A helical minibinder against a bacterial DUF3990 protein

A tyrosine offers its broad ring at one side of this site on a bacterial DUF3990 domain-containing protein, near a methionine and several acidic side chains. Every structure and outcome described here was computed, and none was measured.

Target sequence: MGKITLYHGTPNKVVTPTYGLGDLKDVVENQGKLFDFVAQTYPDKDTKDFIQTYMLSKTRKSIDEAKAYVNTMDARALWDYFIETENYVLKSGKAMKGFMPDWLGEFYAYYQWYFNMPSAEVVKKVPIDFLMKAYYGLHDLDLDLAVKKVGETE

Starting binder, 67 residues: MEELRREFAEVERLAPRSPRAEEEAPKVAYKRRALRALEAGDAPPGAVRIVRRMLRRMLRVVAFRLQ

The predicted pose of the binder on its target:
């Protein structure tokens, strides 16, 4: 089963939904908290590498698919789950500063939900280097407006 | 799974008595859904371990608030 289709006003396809609107705020905030947690906790480790690896991960895929066992995990539990089940090891590098990691976590999750697109495809369609540059012009917008604006140019 | 069910039953029993019951109710609902998914066998073994750790943490917090 499991069909993922991008809708832009042409309904009539059967779509396997990601998590519903009732969970959206919690998922978005939790992804932001996770990215922020990693950046703040590991200042000499590469936050960008974590985000790119995580967006392609089975852990993130489980969230896209609304698996209840990951939806109960707060940011710290989700980090423990990710590193324990997928054997991820942080690479030496620079942590992202300020509010950027939180914003990226929220942006990617909202984008994934709004376009009903697997996170692994979202990160390919909207590369992290692009978002890091666009952050300074987008971070003041409401999240839904920022996501729609980027989705129009892609 | 028997231990996980027992721990969740204790959370369900104590959480409504907490002075923070309204705050805790949605968190209990999330854990109920997670437990049902684990019982259905639709989760990797690592998920059971993490969910159990979260239940124990919640139980400790609720028990502390009841003192």
């Amino acid at each position: 089963m499991g069909k993922i289709t991008l809708y832009h006003g042409t309904p009539n396809k059967v779509v396997t939904p990601t998590y519903g609107l009732g969970d959206l705020k919690d998922v978005v905030e939790n992804q932001g908290k996770l990215f922020d947690f990693v950046a703040q906790t590991y200042p000499d480790k590469d936050t960008k590498d974590f985000i790119q690896t995580y967006m392609l991960s089975k852990t993130r895929k489980s969230i896209d698919e609304a698996k209840a066992y990951v939806n109960t995990m707060d940011a710290r539990a989700l980090w423990d789950y990710f590193i324990e089940t997928e054997n991820y090891v942080l690479k030496s590098g620079k942590a992202m500063k300020g509010f950027m990691p939180d914003w990226l976590g929220e942006f990617y999750a909202y984008y994934q939900w709004y376009f009903n697109m697997p996170s692994a495809e979202v990160v390919k369609k909207v590369p992290i280097d692009f978002l890091m540059k666009a952050y300074y012009g987008l971070h003041d917008l409401d999240l839904d407006l920022a996501v729609k604006k980027v989705g129009e140019t892609e | 799974m028997e231990e996980l069910r027992r721990e969740f039953a204790e959370v369900e029993r104590l959480a409504p008595r907490s002075p923070r019951a309204e705050e805790e109710a949605p968190k209990v609902a999330y854990k109920r859904r997670a437990l049902r998914a684990l019982e259905a066998g639709d989760a990797p073994p690592g998920a059971v371990r993490i969910v159990r750790r979260m239940l124990r943490r919640m139980l400790r917090v609720v028990a502390f608030r009841l003192q």

At the start, the binder's A43, P44 and A47 gathered around that tyrosine, Y69. Its second helix crossed the target's T72, while its third laid I50 and M54 against the target's M73 and A77.

The first variant, R33H/A37Y, changed two residues of the second helix: R33 grazed the target's D23 and A68, and A37 grazed its A68 and Y69. It came out behind in the prediction, with no reliable placement on the target. The added tyrosine may have been too bulky for so close an approach.

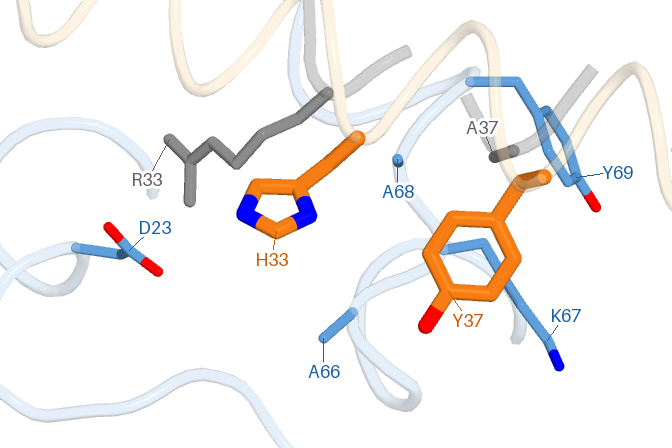
A37Y and R33H near target D23, A68 and Y69, with old side chains gray, new ones orange and target residues blue. Only one of the repeated predictions is pictured each time, with dashes for its possible hydrogen bonds; the text follows the consensus of the predictions, so the two can differ.

K31E/R57Q replaced a lysine hydrogen-bonded to the target's T72 and an arginine paired with its D74. The calculation disfavored the variant and left its position uncertain. Making the binder more negative beside an acidic surface was a plausible cause.

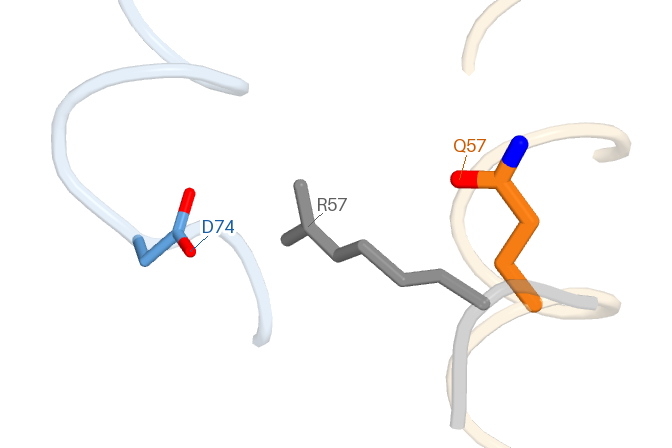
R57Q beside target D74.

In E7L/G46L/R57Q/M58R, neither E7 nor M58 had held a steady contact, G46 had brushed the target's Y81 and T85, and R57 had paired with its D74. This variant came out far ahead in the prediction and became the parent sequence. L46 rested against target Y81 and E84, and R58 took over the salt bridge that Q57 gave up. Elsewhere, binder R33 paired with target D26, while R49 lost its bridge to target E84. Added packing at position 46 probably helped, though no single edit could be credited.

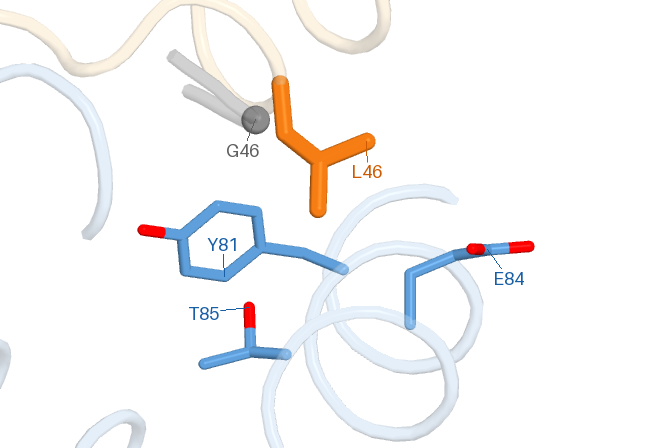
G46L beside target Y81, E84 and T85.

Y30K/L46R exchanged a tyrosine hydrogen-bonded to the backbone of target T72, along with the leucine lying on target Y81 and E84. The pair was strongly disfavored by the calculation. No dependable complex emerged, so there were no contacts to explain why.

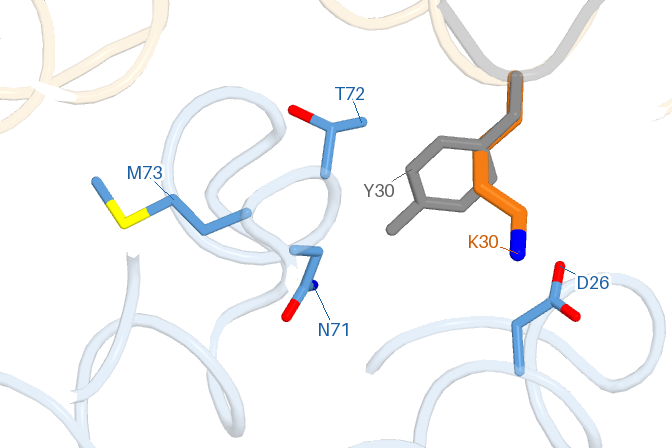
Y30K, overlaid on the parent's pose, near target D26, T72 and M73.

Y30I/D42E/L46F/I50P altered the same two residues, plus D42, which skimmed target Y69, and I50, seated on target A77, D80 and Y81. The prediction put it behind the parent sequence. I30 still touched target T72 but made no hydrogen bond, F46 met target T85, and P50 lay against target Y81, E84 and T85. Proline lacks a backbone amide hydrogen and may have disturbed the third helix.

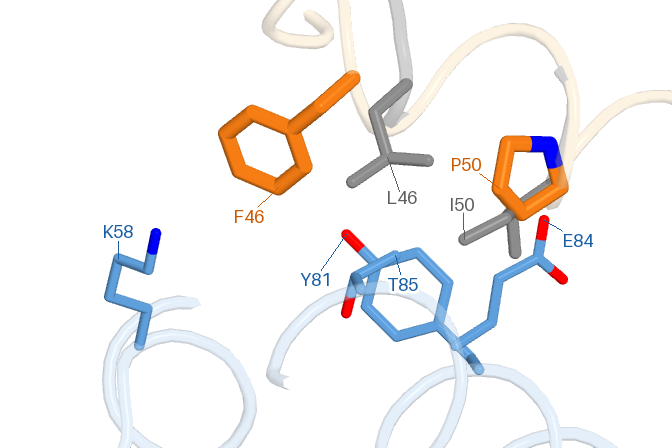
I50P and L46F near target Y81, E84 and T85, with the parent overlaid on the variant's pose.

D42G/L46R changed the loop aspartate near target Y69 and the leucine on target Y81 and E84. Favored by the calculation, it became the parent sequence. R46 kept the leucine's partners and reached target T85, while binder R49 regained its bridge to target E84. Arginine's long stem can pack much as leucine does, and the shift toward positive charge from both edits probably suited this acidic site.

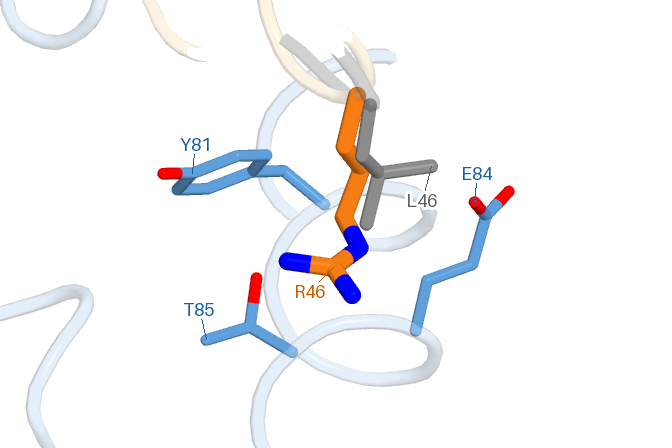
L46R beside target Y81, E84 and T85.

A43L/M54F edited an alanine lying on target Y69 and a methionine spanning target M73, D74 and A77. It fell far behind in the prediction and could not be placed with confidence. Either the larger leucine or the rigid phenyl ring may have fitted poorly.

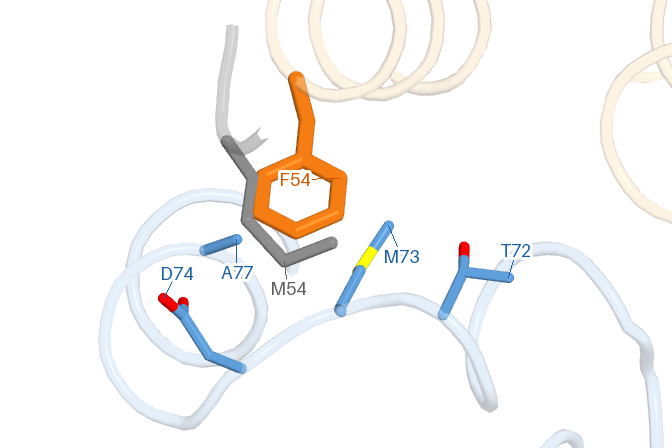
M54F beside target T72, M73, D74 and A77.

A34L/R46V/R49E/R53V replaced an alanine just touching target T72 and three arginines: R46 on target Y81, E84 and T85, R49 paired with its E84, and R53 with its D80. The calculation strongly disfavored this set and found no convincing arrangement. Removing positive charges and adding a carboxylate opposite those acids probably contributed.

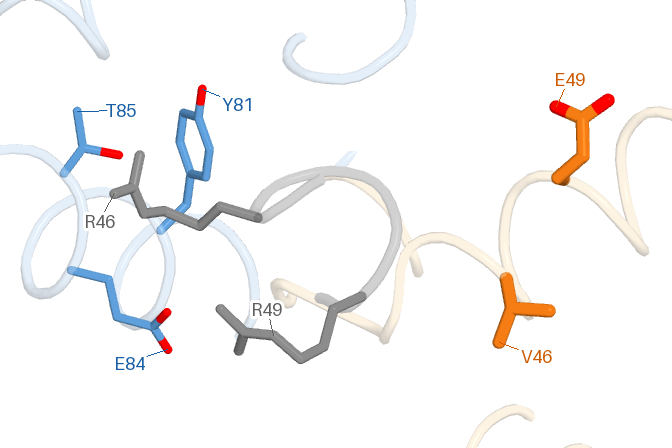
R46V and R49E, overlaid on the parent's pose, near target Y81, E84 and T85.

Y30H/A34N/A43V/A47L involved the tyrosine, now hydrogen-bonded to target N30 and the backbone of T72 and M73, and three alanines facing target T72, Y69 and Y81. The variant came out far behind in the prediction, its orientation unresolved. Enlarging all three alanines may have held the two proteins apart.

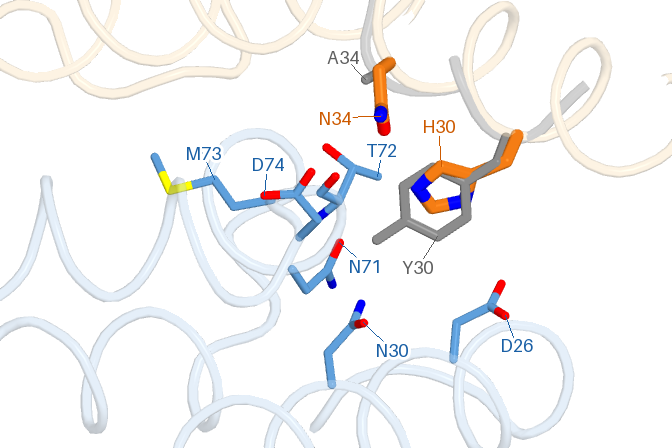
Y30H and A34N, overlaid on the parent's pose, near target D26, N30, T72 and M73.

Y30L/A37G changed that same tyrosine and the alanine resting on target A68. It was disfavored by the calculation. L30 only skimmed target D26, and G37 made slight contact with target A68 and Y69. Glycine removes a packing methyl group and tends to loosen a helix, which may account for part of the decline.

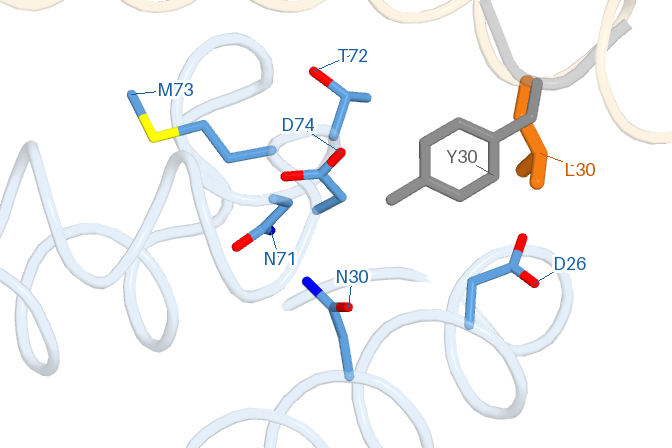
Y30L near target D26, N30, T72 and M73.

A34L/A37K/A43L/R49M replaced the alanines facing target T72, A68 and Y69, together with an arginine bridged to target E84. The prediction left it far behind, without a trustworthy complex. Crowding was again a reasonable inference, as was the loss of the charge pair.

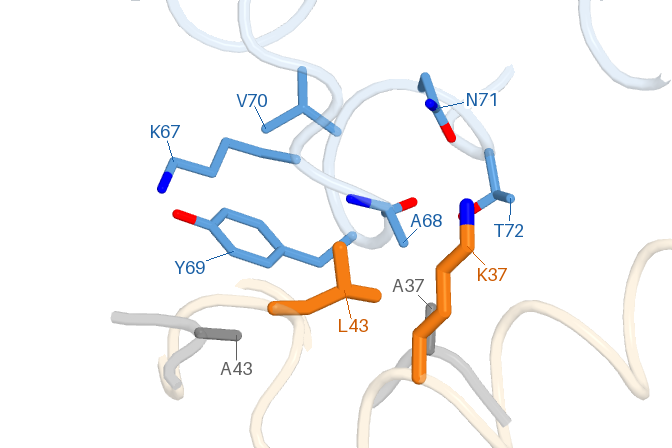
A37K and A43L, overlaid on the parent's pose, near target A68, Y69 and T72.

R46P/R58E exchanged one arginine lying across target Y81, E84 and T85 and another paired with target D74. It came out about level in the prediction, and the parent sequence was kept. P46 still met target Y81 and T85, while E58 sat near the like charge of target D74. Proline is often tolerated near the start of a helix, and the bridge at 58 may have mattered little, unless the two edits offset each other.

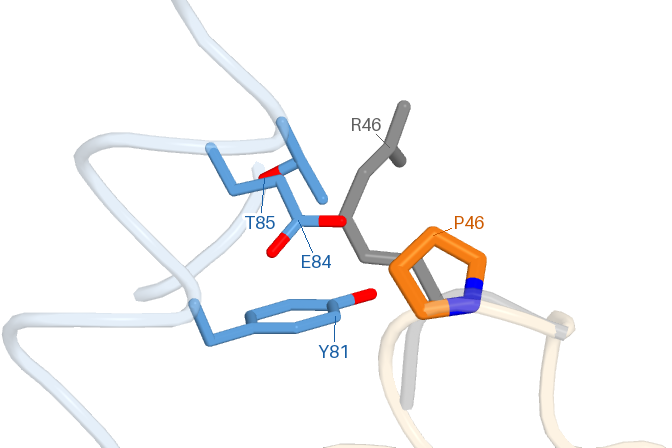
R46P beside target Y81, E84 and T85.

A37L/R49K altered the alanine on target A68 and the arginine bridged to target E84. The calculation disfavored it heavily and gave no secure placement. Since lysine preserves the charge, bulk at position 37 seemed the likelier cause, though the edits were not separated.

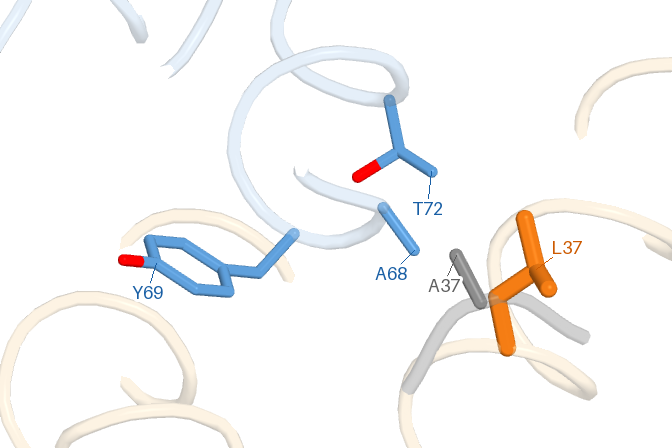
A37L beside target A68, Y69 and T72.

A34S/I50L changed the alanine at the edge of target T72 and the isoleucine on target A77, D80 and Y81. It finished far behind in the prediction, with no reliable geometry to show why. Both edits were chemically modest, suggesting that at least one position was sensitive to exact shape or polarity.

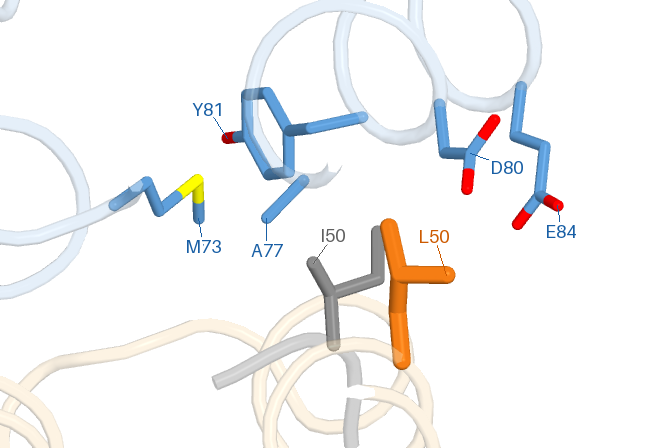
I50L among target M73, A77, D80 and Y81.

Y30K/V51M replaced the tyrosine contacting target D26, N30, T72 and M73, and a third-helix valine resting on target M73. The calculation favored this variant, which became the parent sequence. K30 merely brushed target D26, but M51 reached both Y69 and M73 of the target. Spanning those two side chains may have outweighed the lost hydrogen bonds, and the added positive charge could also have helped.

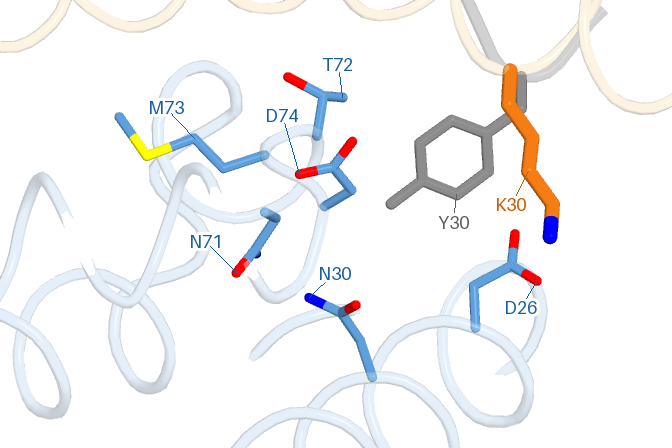
Y30K near target D26, N30, T72 and M73.

G42E/A43M/P44W/I50W edited three loop residues around target Y69 and the isoleucine among target M73, A77, D80 and Y81. It was strongly disfavored by the calculation, and no well-defined complex formed. Every replacement was larger, so overfilling was a likely reason.

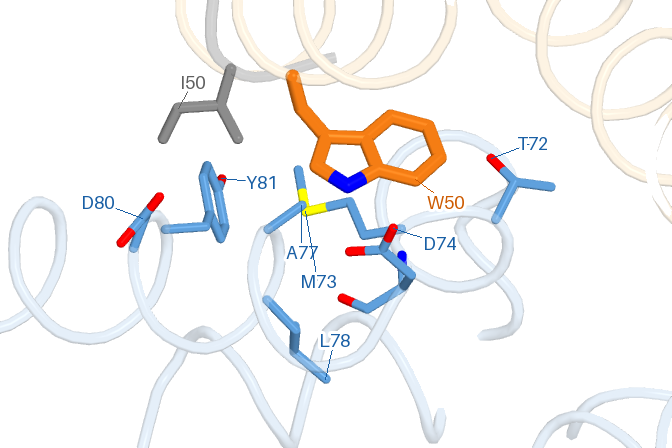
I50W, overlaid on the parent's pose, among target M73, A77, D80 and Y81.

The best design overall was the Y30K/V51M variant, which carried E7L/Y30K/D42G/G46R/V51M/R57Q/M58R relative to the start. It came out far ahead of the start in the prediction, with a confidently modelled interface.

Final binder: MEELRRLFAEVERLAPRSPRAEEEAPKVAKKRRALRALEAGGAPPRAVRIMRRMLRQRLRVVAFRLQ

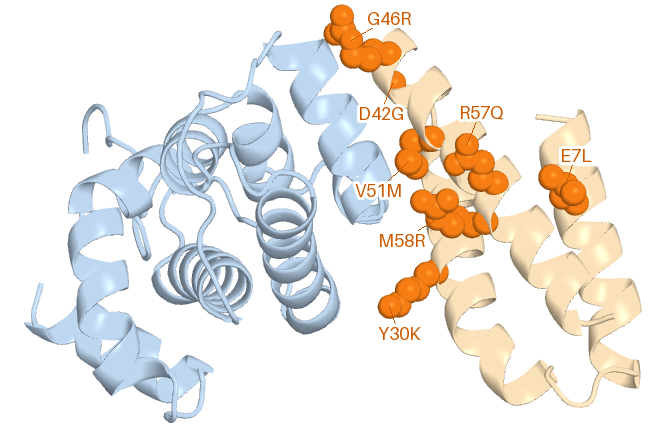
The final complex, with the target pale blue, the binder pale orange and side chains that differ from the start as orange spheres.

The predictions favored a nonpolar center on the binder's third helix, with A47, I50, M51 and M54 covering the target's Y69, M73, A77 and Y81, and the loop's A43 and P44 closing on the same Y69. Around it they favored positive charge: binder R33 toward target D23 and D26, R46 and R49 toward target E84, and R53 toward target D80. Position 46 accepted several side chains that could lie on target Y81, while the salt bridge from R58 and the hydrogen bonds from Y30 each appeared dispensable in some contexts.

The things to avoid, by these predictions, were replacing the binder's small alanines at 34, 37 and 43, exchanging I50 for proline, leucine or tryptophan, and stripping several positive charges from the face that meets target D80 and E84. These preferences were inferred from combined edits, and context mattered: Y30K and L46R were strongly disfavored together in one variant, yet both belonged to the design the calculation favored most.